The target was an archaeal protein of the 2'-5' RNA ligase superfamily, possibly a single domain of it. Its binding site spanned strands rich in charged and aromatic residues, together with neighbouring helix and loop positions.

Target sequence: MFSLNILAPGSVERLAEDLFPHLSPFESVRDRHTLVVKRLEGEESLPRIRERLRSALSGRPPFEVRTDGIDYFGRPTRGEGPVVYLRIESPGLYDLHETLCREFGVVAEMEGEEYTPHVTLARGGRISDAEELAKRDVDDVRWTVNRLAVWDARYREAAARLPLRG

The binder was a 122-residue nanobody (VHH) with this starting sequence: QVQLQESGGGLVQAGGSLRLSCAASGTIRYGDYMGWYRQAPGKEREFVATIRRRGATKYADSVKGRFTISRDNAKNTVYLQMNSLKPEDTAVYYCAVVRSRDVRNVGNVNYWGQGTQVTVSS

Folding the sequences together gives this model.
């Protein structure tokens, strides 16, 4: 039920707001945005998860993330499709994800070599609408990630925060 | 901008093997796929295989077990080892870069090479 997330900065939220007129064809439009770094789908308690994460994140520096256009999942592994999202480019994020996979294991079809970092914008509806939106050019948003959140999917909220200090 | 240069095509008898190479110039992003598509005479271009920088591969069902895609990140080069070739594999093979994970949709390809002819005689 937990994941390690990057909470979207205001600049990403503004980009999503600017896209809102183009999201109306979809069944569900996100109004708060996050980026999943690693799923933590074991049965461990929050305090144990936090302890393991502090250890795994020790010595890891802040890293850069940027958006890289719009893409979609036609048939998402979970939930209704299509899913339209902001594509993410970040060598640092891929490196962090790999480290966490060694510590916490790999969720098949979603993590490890299949990991596709993304910020969901909307879901549900017609695949043709997702294809059309994905052709749209949008400016990149860049930011530095210096903290992560342990996300509780049941309550859709941050349960803890963990800094990246170096 | 990305430019792609294929090599290794040719004429081969059924049951034979060929190895295609594709060198990329320009920036290939961490999340990008590189791979191969093909177009047989009178047919639409179709997906063959892709590989990500970190090694994840995808294959068309028609080539699984016979074709192997691989990548040399230092040389920015992708390879397609084609074994047990059949006349139905005859096509122009195109190297491609795809930013969308939906690589099976040919319309999602961002950059194409010029293509290399593979002809498999019976």
């Amino acid at each position: 039920m937990f994941s390690l997330n990057i909470l979207a900065p205001g600049s990403v939220e503004r980009l999503a707001e600017d896209l809102f007129p183009h999201l109306s064809p979809f069944e569900s439009v996100r109004d708060r945005h996050t980026l999943v770094v690693k799923r933590l789908e074991g049965e461990e308690s929050l305090p144990r998860i936090r302890e393991r994460l502090r250890s795994a994140l020790s010595g890891r520096p802040p890293f850069e993330v940027r958006t890289d256009g719009i893409d979609y999942f036609g048939r998402p592994t979970r939930g209704e499709g299509p899913v339209v999202y902001l594509r993410i480019e970040s060598p640092g994020l891929y490196d962090l994800h790999e480290t966490l996979c060694r510590e916490f294991g790999v969720v098949a079809e979603m993590e490890g070599e299949e990991y596709t970092p993304h910020v969901t914008l909307a879901r549900g509806g017609r695949i043709s609408d997702a294809e059309e939106l994905a052709k749209r050019d949008v400016d990149d948003v860049r930011w530095t990630v210096n903290r992560l959140a342990v996300w509780d999917a049941r309550y859709r909220e941050a349960a803890a925060r963990l800094p990246l200090r170096g | 901008q990305v430019q792609l240069q294929e090599s290794g095509g040719g004429l081969v008898q059924a049951g034979g093997s060929l190895r295609l190479s594709c060198a990329a110039s320009g920036t290939i992003r961490y999340g990008d796929y590189m791979g191969w598509y093909r177009q047989a005479p009178g047919k639409e271009r179709e997906f063959v295989a892709t590989i990500r920088r970190r090694g994840a591969t995808k294959y068309a069902d028609s080539v699984k077990g016979r074709f192997t895609i691989s990548r040399d990140n230092a040389k920015n080069t992708v390879y397609l080892q084609m074994n047990s070739l059949k006349p139905e594999d005859t096509a122009v093979y195109y190297c491609a870069v795809v930013r969308s994970r939906d690589v099976r949709n040919v319309g999602n390809v961002n950059y194409w090479g010029q293509g290399t002819q593979v002809t498999v005689s019976s």

All structures were modelled, so every effect on binding described here is a prediction and not a measurement. Residues are numbered sequentially along each chain, without an antibody numbering scheme.

In the starting model, the binder's CDR1 loop lay against target Asp68, Arg87, Glu89, Pro91 and Tyr94. CDR2 reached the target's helix around Tyr94 and its loop around Glu113, while CDR3 met target Arg87 and the strand from Asp71 to Phe73. Each new design was built on and compared with the best so far, called the working design.

Ala56Asn in CDR2 decreased predicted affinity. The alanine had rested against target Glu113, whereas the mutant could not be placed reliably on the target. A larger, polar side chain may fit poorly beside this loop, and alanine was retained.

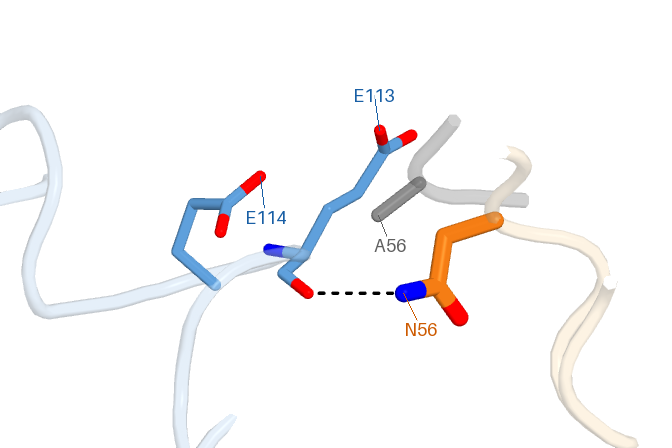
Ala56Asn beside target Glu113 and Glu114, with the old side chain in gray, the new one in orange and target residues in blue. Only one of the repeated predictions is pictured each time, with dashes for its possible hydrogen bonds; the discussion ignores those that don't recur across predictions.

The double mutation Tyr30Asn/Ala56Gly caused a large decrease in predicted affinity and was discarded. Binder Tyr30 had packed against target Pro91 and Tyr94 and made a backbone hydrogen bond to Glu89, while binder Ala56 touched target Glu113. No dependable pose emerged. Both mutations removed nonpolar surface, but their effects could not be separated.

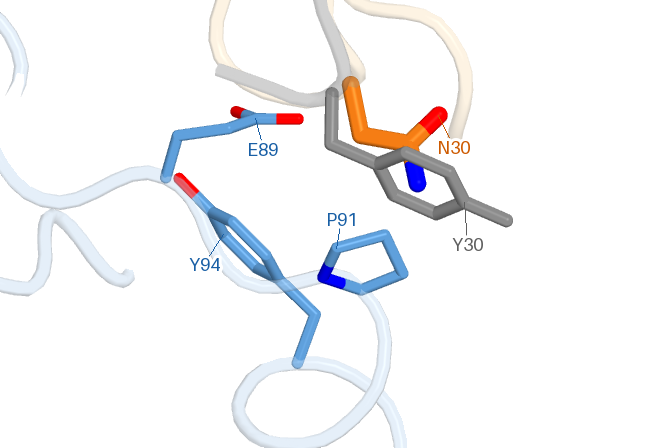
Tyr30Asn laid onto the earlier pose, with target Glu89, Pro91 and Tyr94.

Arg99Lys in CDR3 increased predicted affinity and gave a new working design. The arginine had lain against target Arg87, bringing two positive charges together. Lysine kept both that packing and the charge proximity but added a backbone hydrogen bond to Arg87; elsewhere, binder Asp32 came near the like-charged target Asp68. Lysine's smaller charged group may be easier to accommodate beside an arginine.

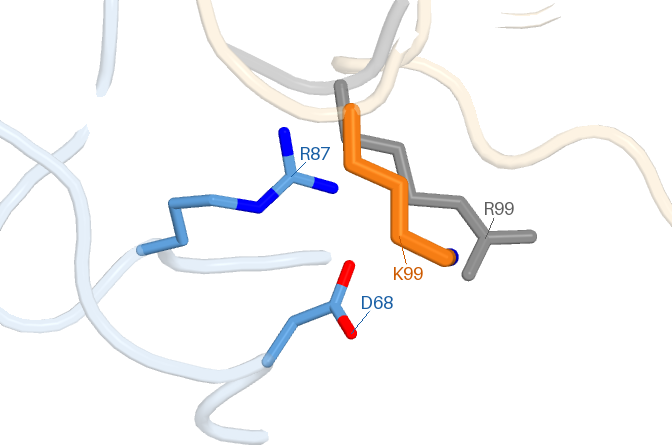
Arg99Lys with target Asp68 and Arg87.

With Asp102Asn, also in CDR3, predicted affinity increased greatly, and the mutation was carried forward. The aspartate had packed against and hydrogen-bonded to target Tyr72, but sat near the negative charge of Glu131. Asparagine preserved the packing and formed hydrogen bonds to target Asp71 and the Tyr72 backbone. The neutral amide probably helped by removing repulsion and offering a hydrogen-bond donor to an acidic surface.

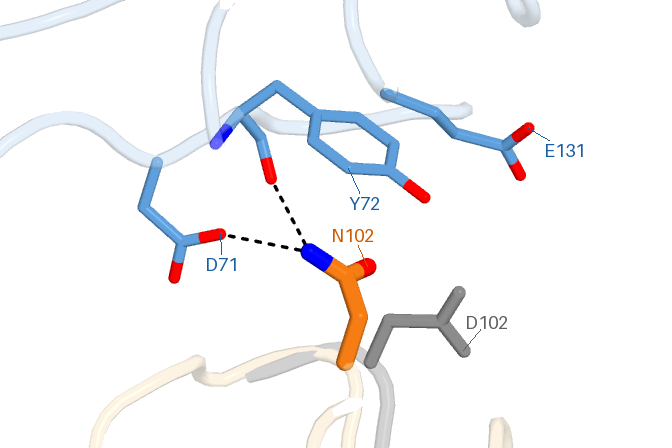
Asp102Asn with target Asp71, Tyr72 and Glu131.

Arg29Ile in CDR1 sharply decreased predicted affinity and was rejected. In the working design, the arginine formed salt bridges with target Asp68 and Asp140 and lay against Asp68 and Glu89, although it was also close to the positive Arg66. The mutant's position on the target was uncertain. A branched hydrocarbon is plausibly a poor partner for so highly charged a patch.

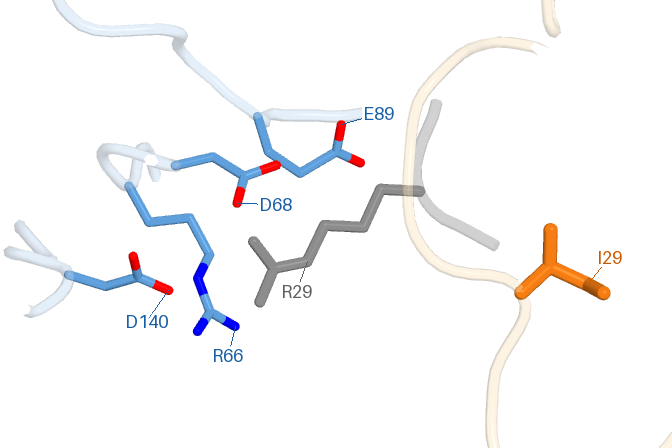
Arg29Ile superimposed on the earlier pose, with target Arg66, Asp68, Glu89 and Asp140.

Gly55Ala left predicted affinity essentially unchanged. Both residues only grazed target Glu113, so the extra methyl group at this CDR2 position apparently found little to contact. Glycine stayed.

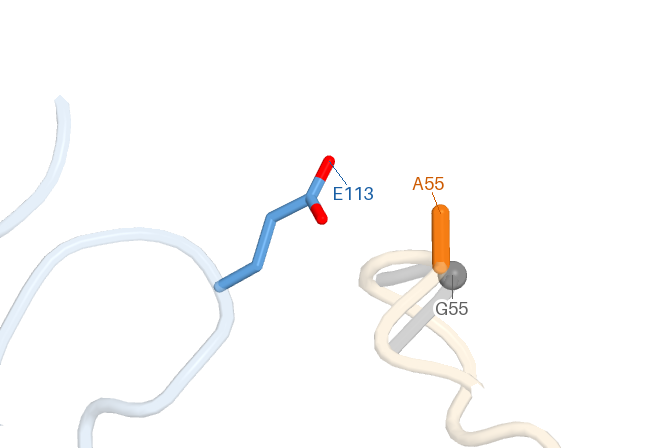
Gly55Ala near target Glu113.

Combining Arg54Ser/Lys99Gln decreased predicted affinity, and neither mutation was kept. Binder Arg54 had packed against target Tyr94 and Glu98, forming a salt bridge with the latter. Serine instead touched target Glu113 and hydrogen-bonded to its backbone. Binder Gln99 made a backbone hydrogen bond to target Arg87 in place of lysine's packing and like-charge contact. The salt bridge from binder Arg29 to target Asp140 also disappeared. Lost charge pairs may have mattered, but this design alone could not show which mutation was responsible.

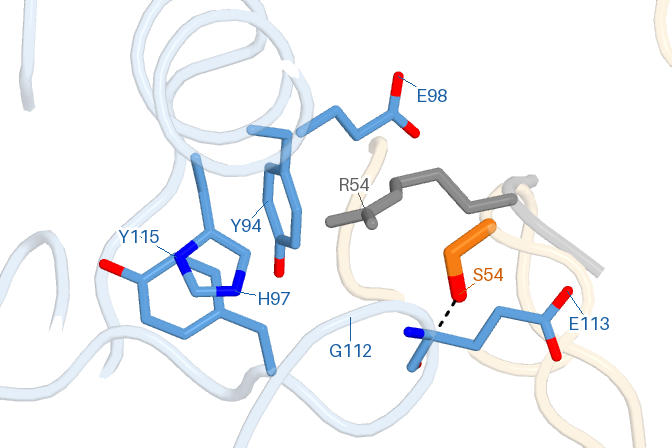
Arg54Ser with target residues including Tyr94, Glu98 and Glu113.

For Arg52Met/Arg101Lys, predicted affinity decreased, leaving the working design as it was. Binder Arg52 had hydrogen-bonded to target Tyr94 and the backbones of Glu113 and Tyr115, whereas methionine scarcely reached Tyr94. Binder Arg54 took over those backbone bonds but gave up target Glu98, and binder Ala56 lost its packing. Lys101 reproduced the arginine's contacts with target Asp71, Phe73 and Thr116. The contacts therefore pointed toward position 52, although the pair did not isolate it.

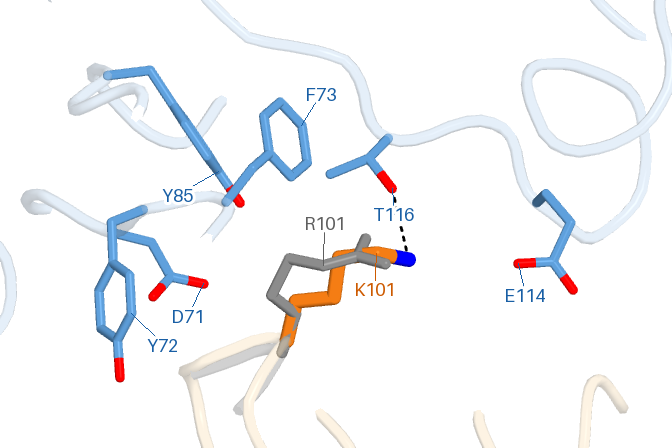
Arg101Lys with target residues including Asp71, Phe73, Tyr85 and Thr116.

Tyr30Ile decreased predicted affinity and was not adopted. Isoleucine retained the backbone hydrogen bond to target Glu89 and the packing against Pro91 and Tyr94, and it also leaned on Glu89. Binder Ala56, however, lost contact with target Glu113. These modest differences did not clearly explain the result, though a flat ring may match the helix surface better than a shorter, branched side chain.

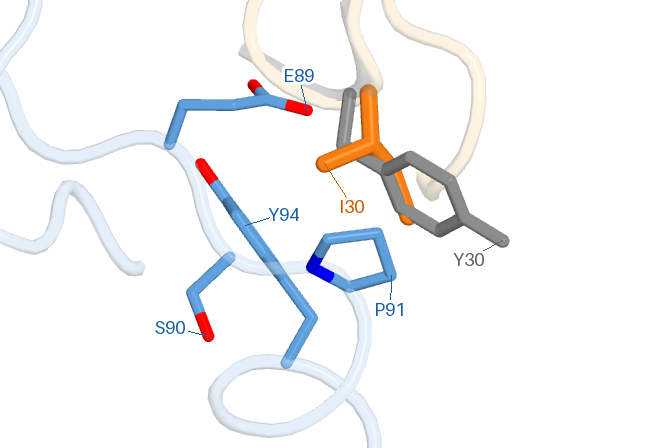
Tyr30Ile with target Glu89, Ser90, Pro91 and Tyr94.

After Gly55Pro, predicted affinity stayed about level, and glycine was again retained. Proline, like glycine, made only marginal contact with target Glu113. The loop seemed to tolerate the rigid residue, even though binder Arg52 lost its hydrogen bond to target Tyr94.

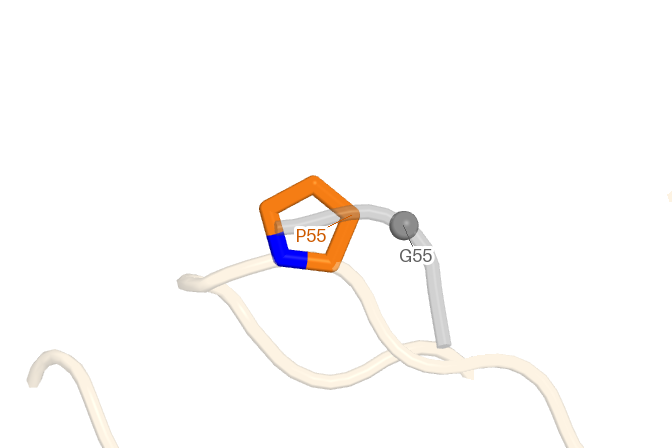
Gly55Pro, with no target residue near enough to be drawn.

Lys99Gln on its own produced a large decrease in predicted affinity, so lysine remained. Glutamine removed the like-charge contact with target Arg87 and made a backbone hydrogen bond to it, but no longer packed against it. That bond was evidently not sufficient, and a long, positive side chain appeared to matter. Elsewhere, binder Arg29 lost its salt bridge to target Asp140, binder Arg54 lost packing against target Glu98, and binder Arg52 traded its bond to the target's Glu113 backbone for one to Thr116. Because Arg54Ser/Lys99Gln had cost less, Ser54 may have partly compensated in that pair.

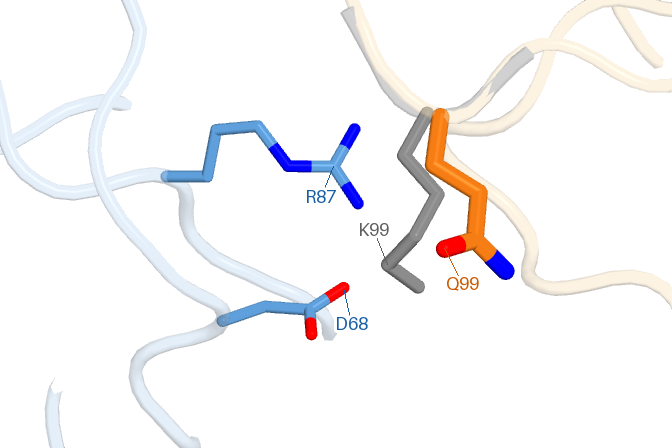
Lys99Gln with target Asp68 and Arg87.

Arg52Phe decreased predicted affinity and was set aside. The phenyl ring lay against target Tyr94 but could not replace arginine's hydrogen bonds to that residue and to the Glu113 and Tyr115 backbones. This suggested that the target loop favors a long hydrogen-bond donor over nonpolar bulk.

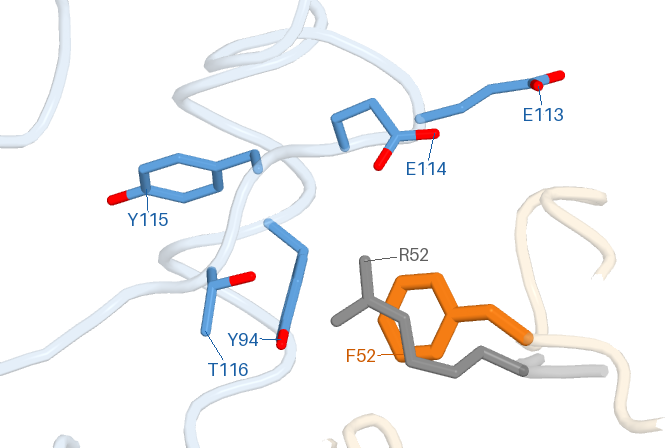
Arg52Phe with target Tyr94 and Glu113 through Thr116.

With Tyr30Gly, predicted affinity decreased steeply, and tyrosine was kept. The model gave no trustworthy binding arrangement. Removing the side chain presumably sacrificed the packing against target Pro91 and Tyr94, and glycine may also have loosened CDR1.

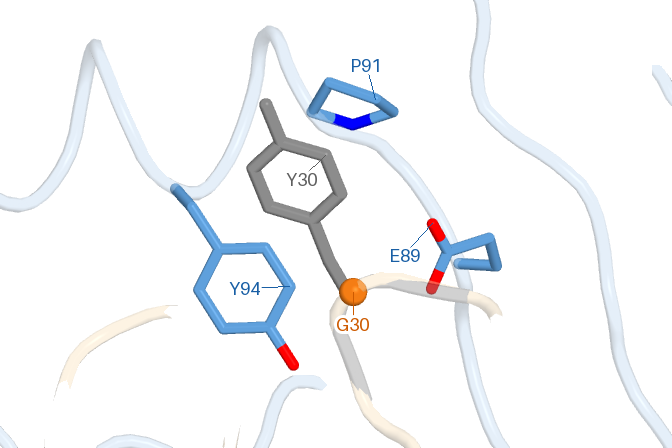
Tyr30Gly laid onto the earlier pose, with target Glu89, Pro91 and Tyr94.

Ser100Ala in CDR3 greatly decreased predicted affinity and was discarded. The serine had hydrogen-bonded to target Asp71, and without its hydroxyl the binder could not be positioned with confidence. Since the two side chains are close in size, the lost polar interaction was the likeliest cause.

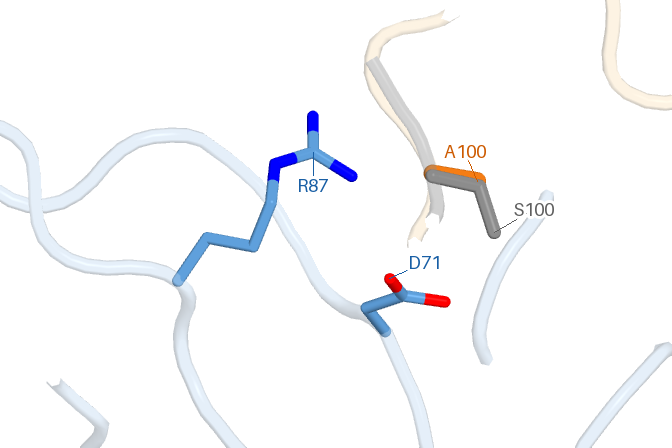
Ser100Ala superimposed on the earlier pose, with target Asp71 and Arg87.

Tyr30Arg led to a large decrease in predicted affinity and was rejected. Arginine still contacted target Pro91 and Tyr94 and gained a salt bridge with Asp95. However, the backbone hydrogen bonds from binder positions 30 and 31 to target Glu89 were lost, as was the salt bridge between binder Arg29 and target Asp140. The new charge pair apparently could not make up for a less well seated CDR1.

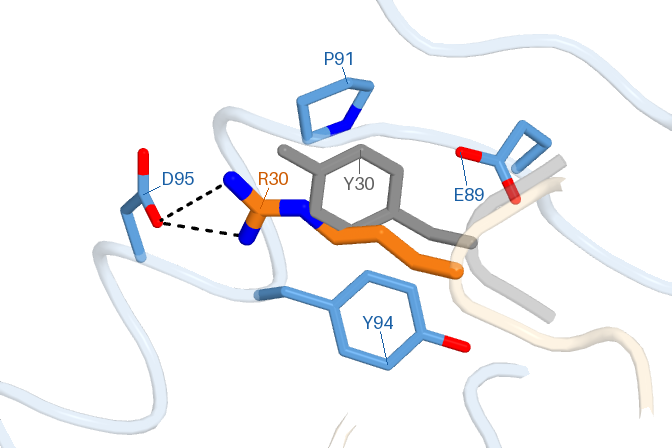
Tyr30Arg with target Glu89, Pro91, Tyr94 and Asp95.

Arg29Asp/Arg54Phe increased predicted affinity, and both mutations entered the working design. Reversing the charge at position 29 turned a like-charge contact with target Arg66 into a salt bridge. The aspartate still lay against target Glu89, but it gave up the bridges to Asp68 and Asp140 and placed negative charge near Asp68 and Glu89. Binder Phe54 kept the packing against target Tyr94 while losing the contacts with Glu98. In addition, binder Lys99 no longer sat near the charge of target Arg87, and binder Arg52 lost its bond to the target's Glu113 backbone. Pairing with Arg66, aromatic packing and reduced repulsion could each have contributed, but neither mutation was tested alone.

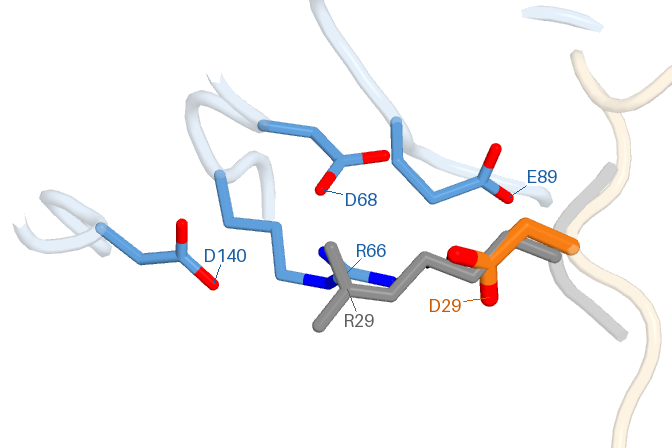
Arg29Asp with target Arg66, Asp68, Glu89 and Asp140.

Arg101Val made no appreciable difference to predicted affinity, and arginine stayed. Valine maintained the backbone hydrogen bond to target Asp71 and the packing against Phe73, losing only the contact with Tyr85. This position thus seemed to act through its main chain and some nonpolar contact, with little need for charge.

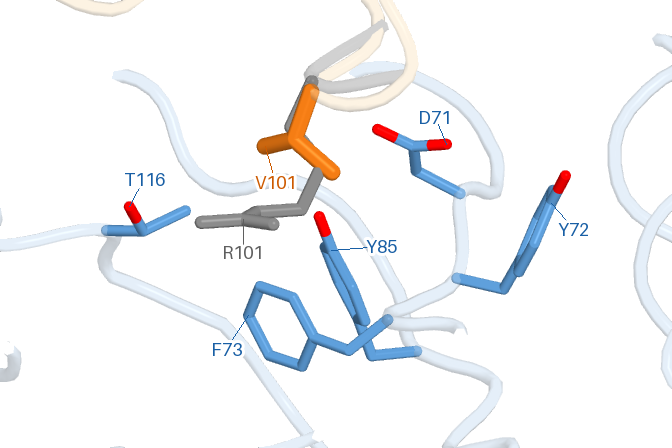
Arg101Val with target residues including Asp71, Phe73 and Tyr85.

For Arg52Ile/Asn102Asp, the decrease in predicted affinity was large, and the pair was dropped. Binder Arg52 had been hydrogen-bonded to target Tyr94 and the Glu114 and Tyr115 backbones, and binder Asn102 to target Asp71 and the Tyr72 backbone. No reliable complex was obtained. Both mutations removed side-chain donors, in line with earlier losses at these positions, but their separate shares were unresolved.

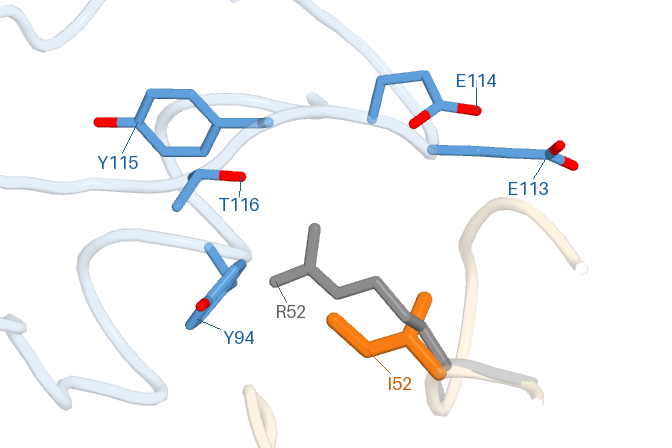
Arg52Ile laid onto the earlier pose, with target Tyr94 and Glu113 through Thr116.

The best design overall carried Arg29Asp/Arg54Phe/Arg99Lys/Asp102Asn. Its predicted affinity was much higher than that of the starting nanobody, and its interface was modelled with confidence.

Final sequence: QVQLQESGGGLVQAGGSLRLSCAASGTIDYGDYMGWYRQAPGKEREFVATIRRFGATKYADSVKGRFTISRDNAKNTVYLQMNSLKPEDTAVYYCAVVKSRNVRNVGNVNYWGQGTQVTVSS

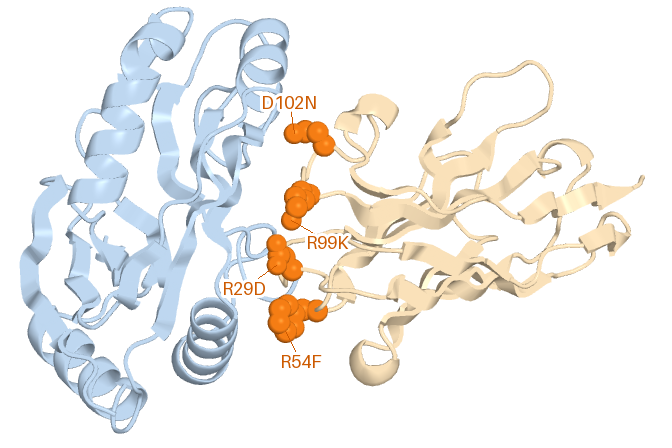
The whole final complex, with the target in pale blue, the binder in pale orange and the side chains that differ from the start as orange spheres.

Taken together, the predictions favored a binder anchored through all three loops. In CDR1, Tyr30 covered target Pro91 and Tyr94 while the binder backbone at positions 30 and 31 bonded to target Glu89. In CDR2, Arg52 supplied long-reaching donors to target Tyr94 and the loop backbone around Tyr115, with a small Ala56 against target Glu113. In CDR3, the neutral polar Ser100 and Asn102 suited target Asp71. Lysine was preferred to arginine or glutamine at position 99, where it formed a salt bridge with target Asp68 in the final model. Binder Asp29, facing target Arg66, and Phe54, against target Tyr94, were favored as a pair, while positions 55 and 101 tolerated the replacements tried.

The predictions argued against replacing binder Tyr30 with a smaller or charged residue, placing a nonpolar side chain at 52 or isoleucine at 29, enlarging Ala56 to asparagine, removing the Ser100 hydroxyl, or putting negative charge at 102.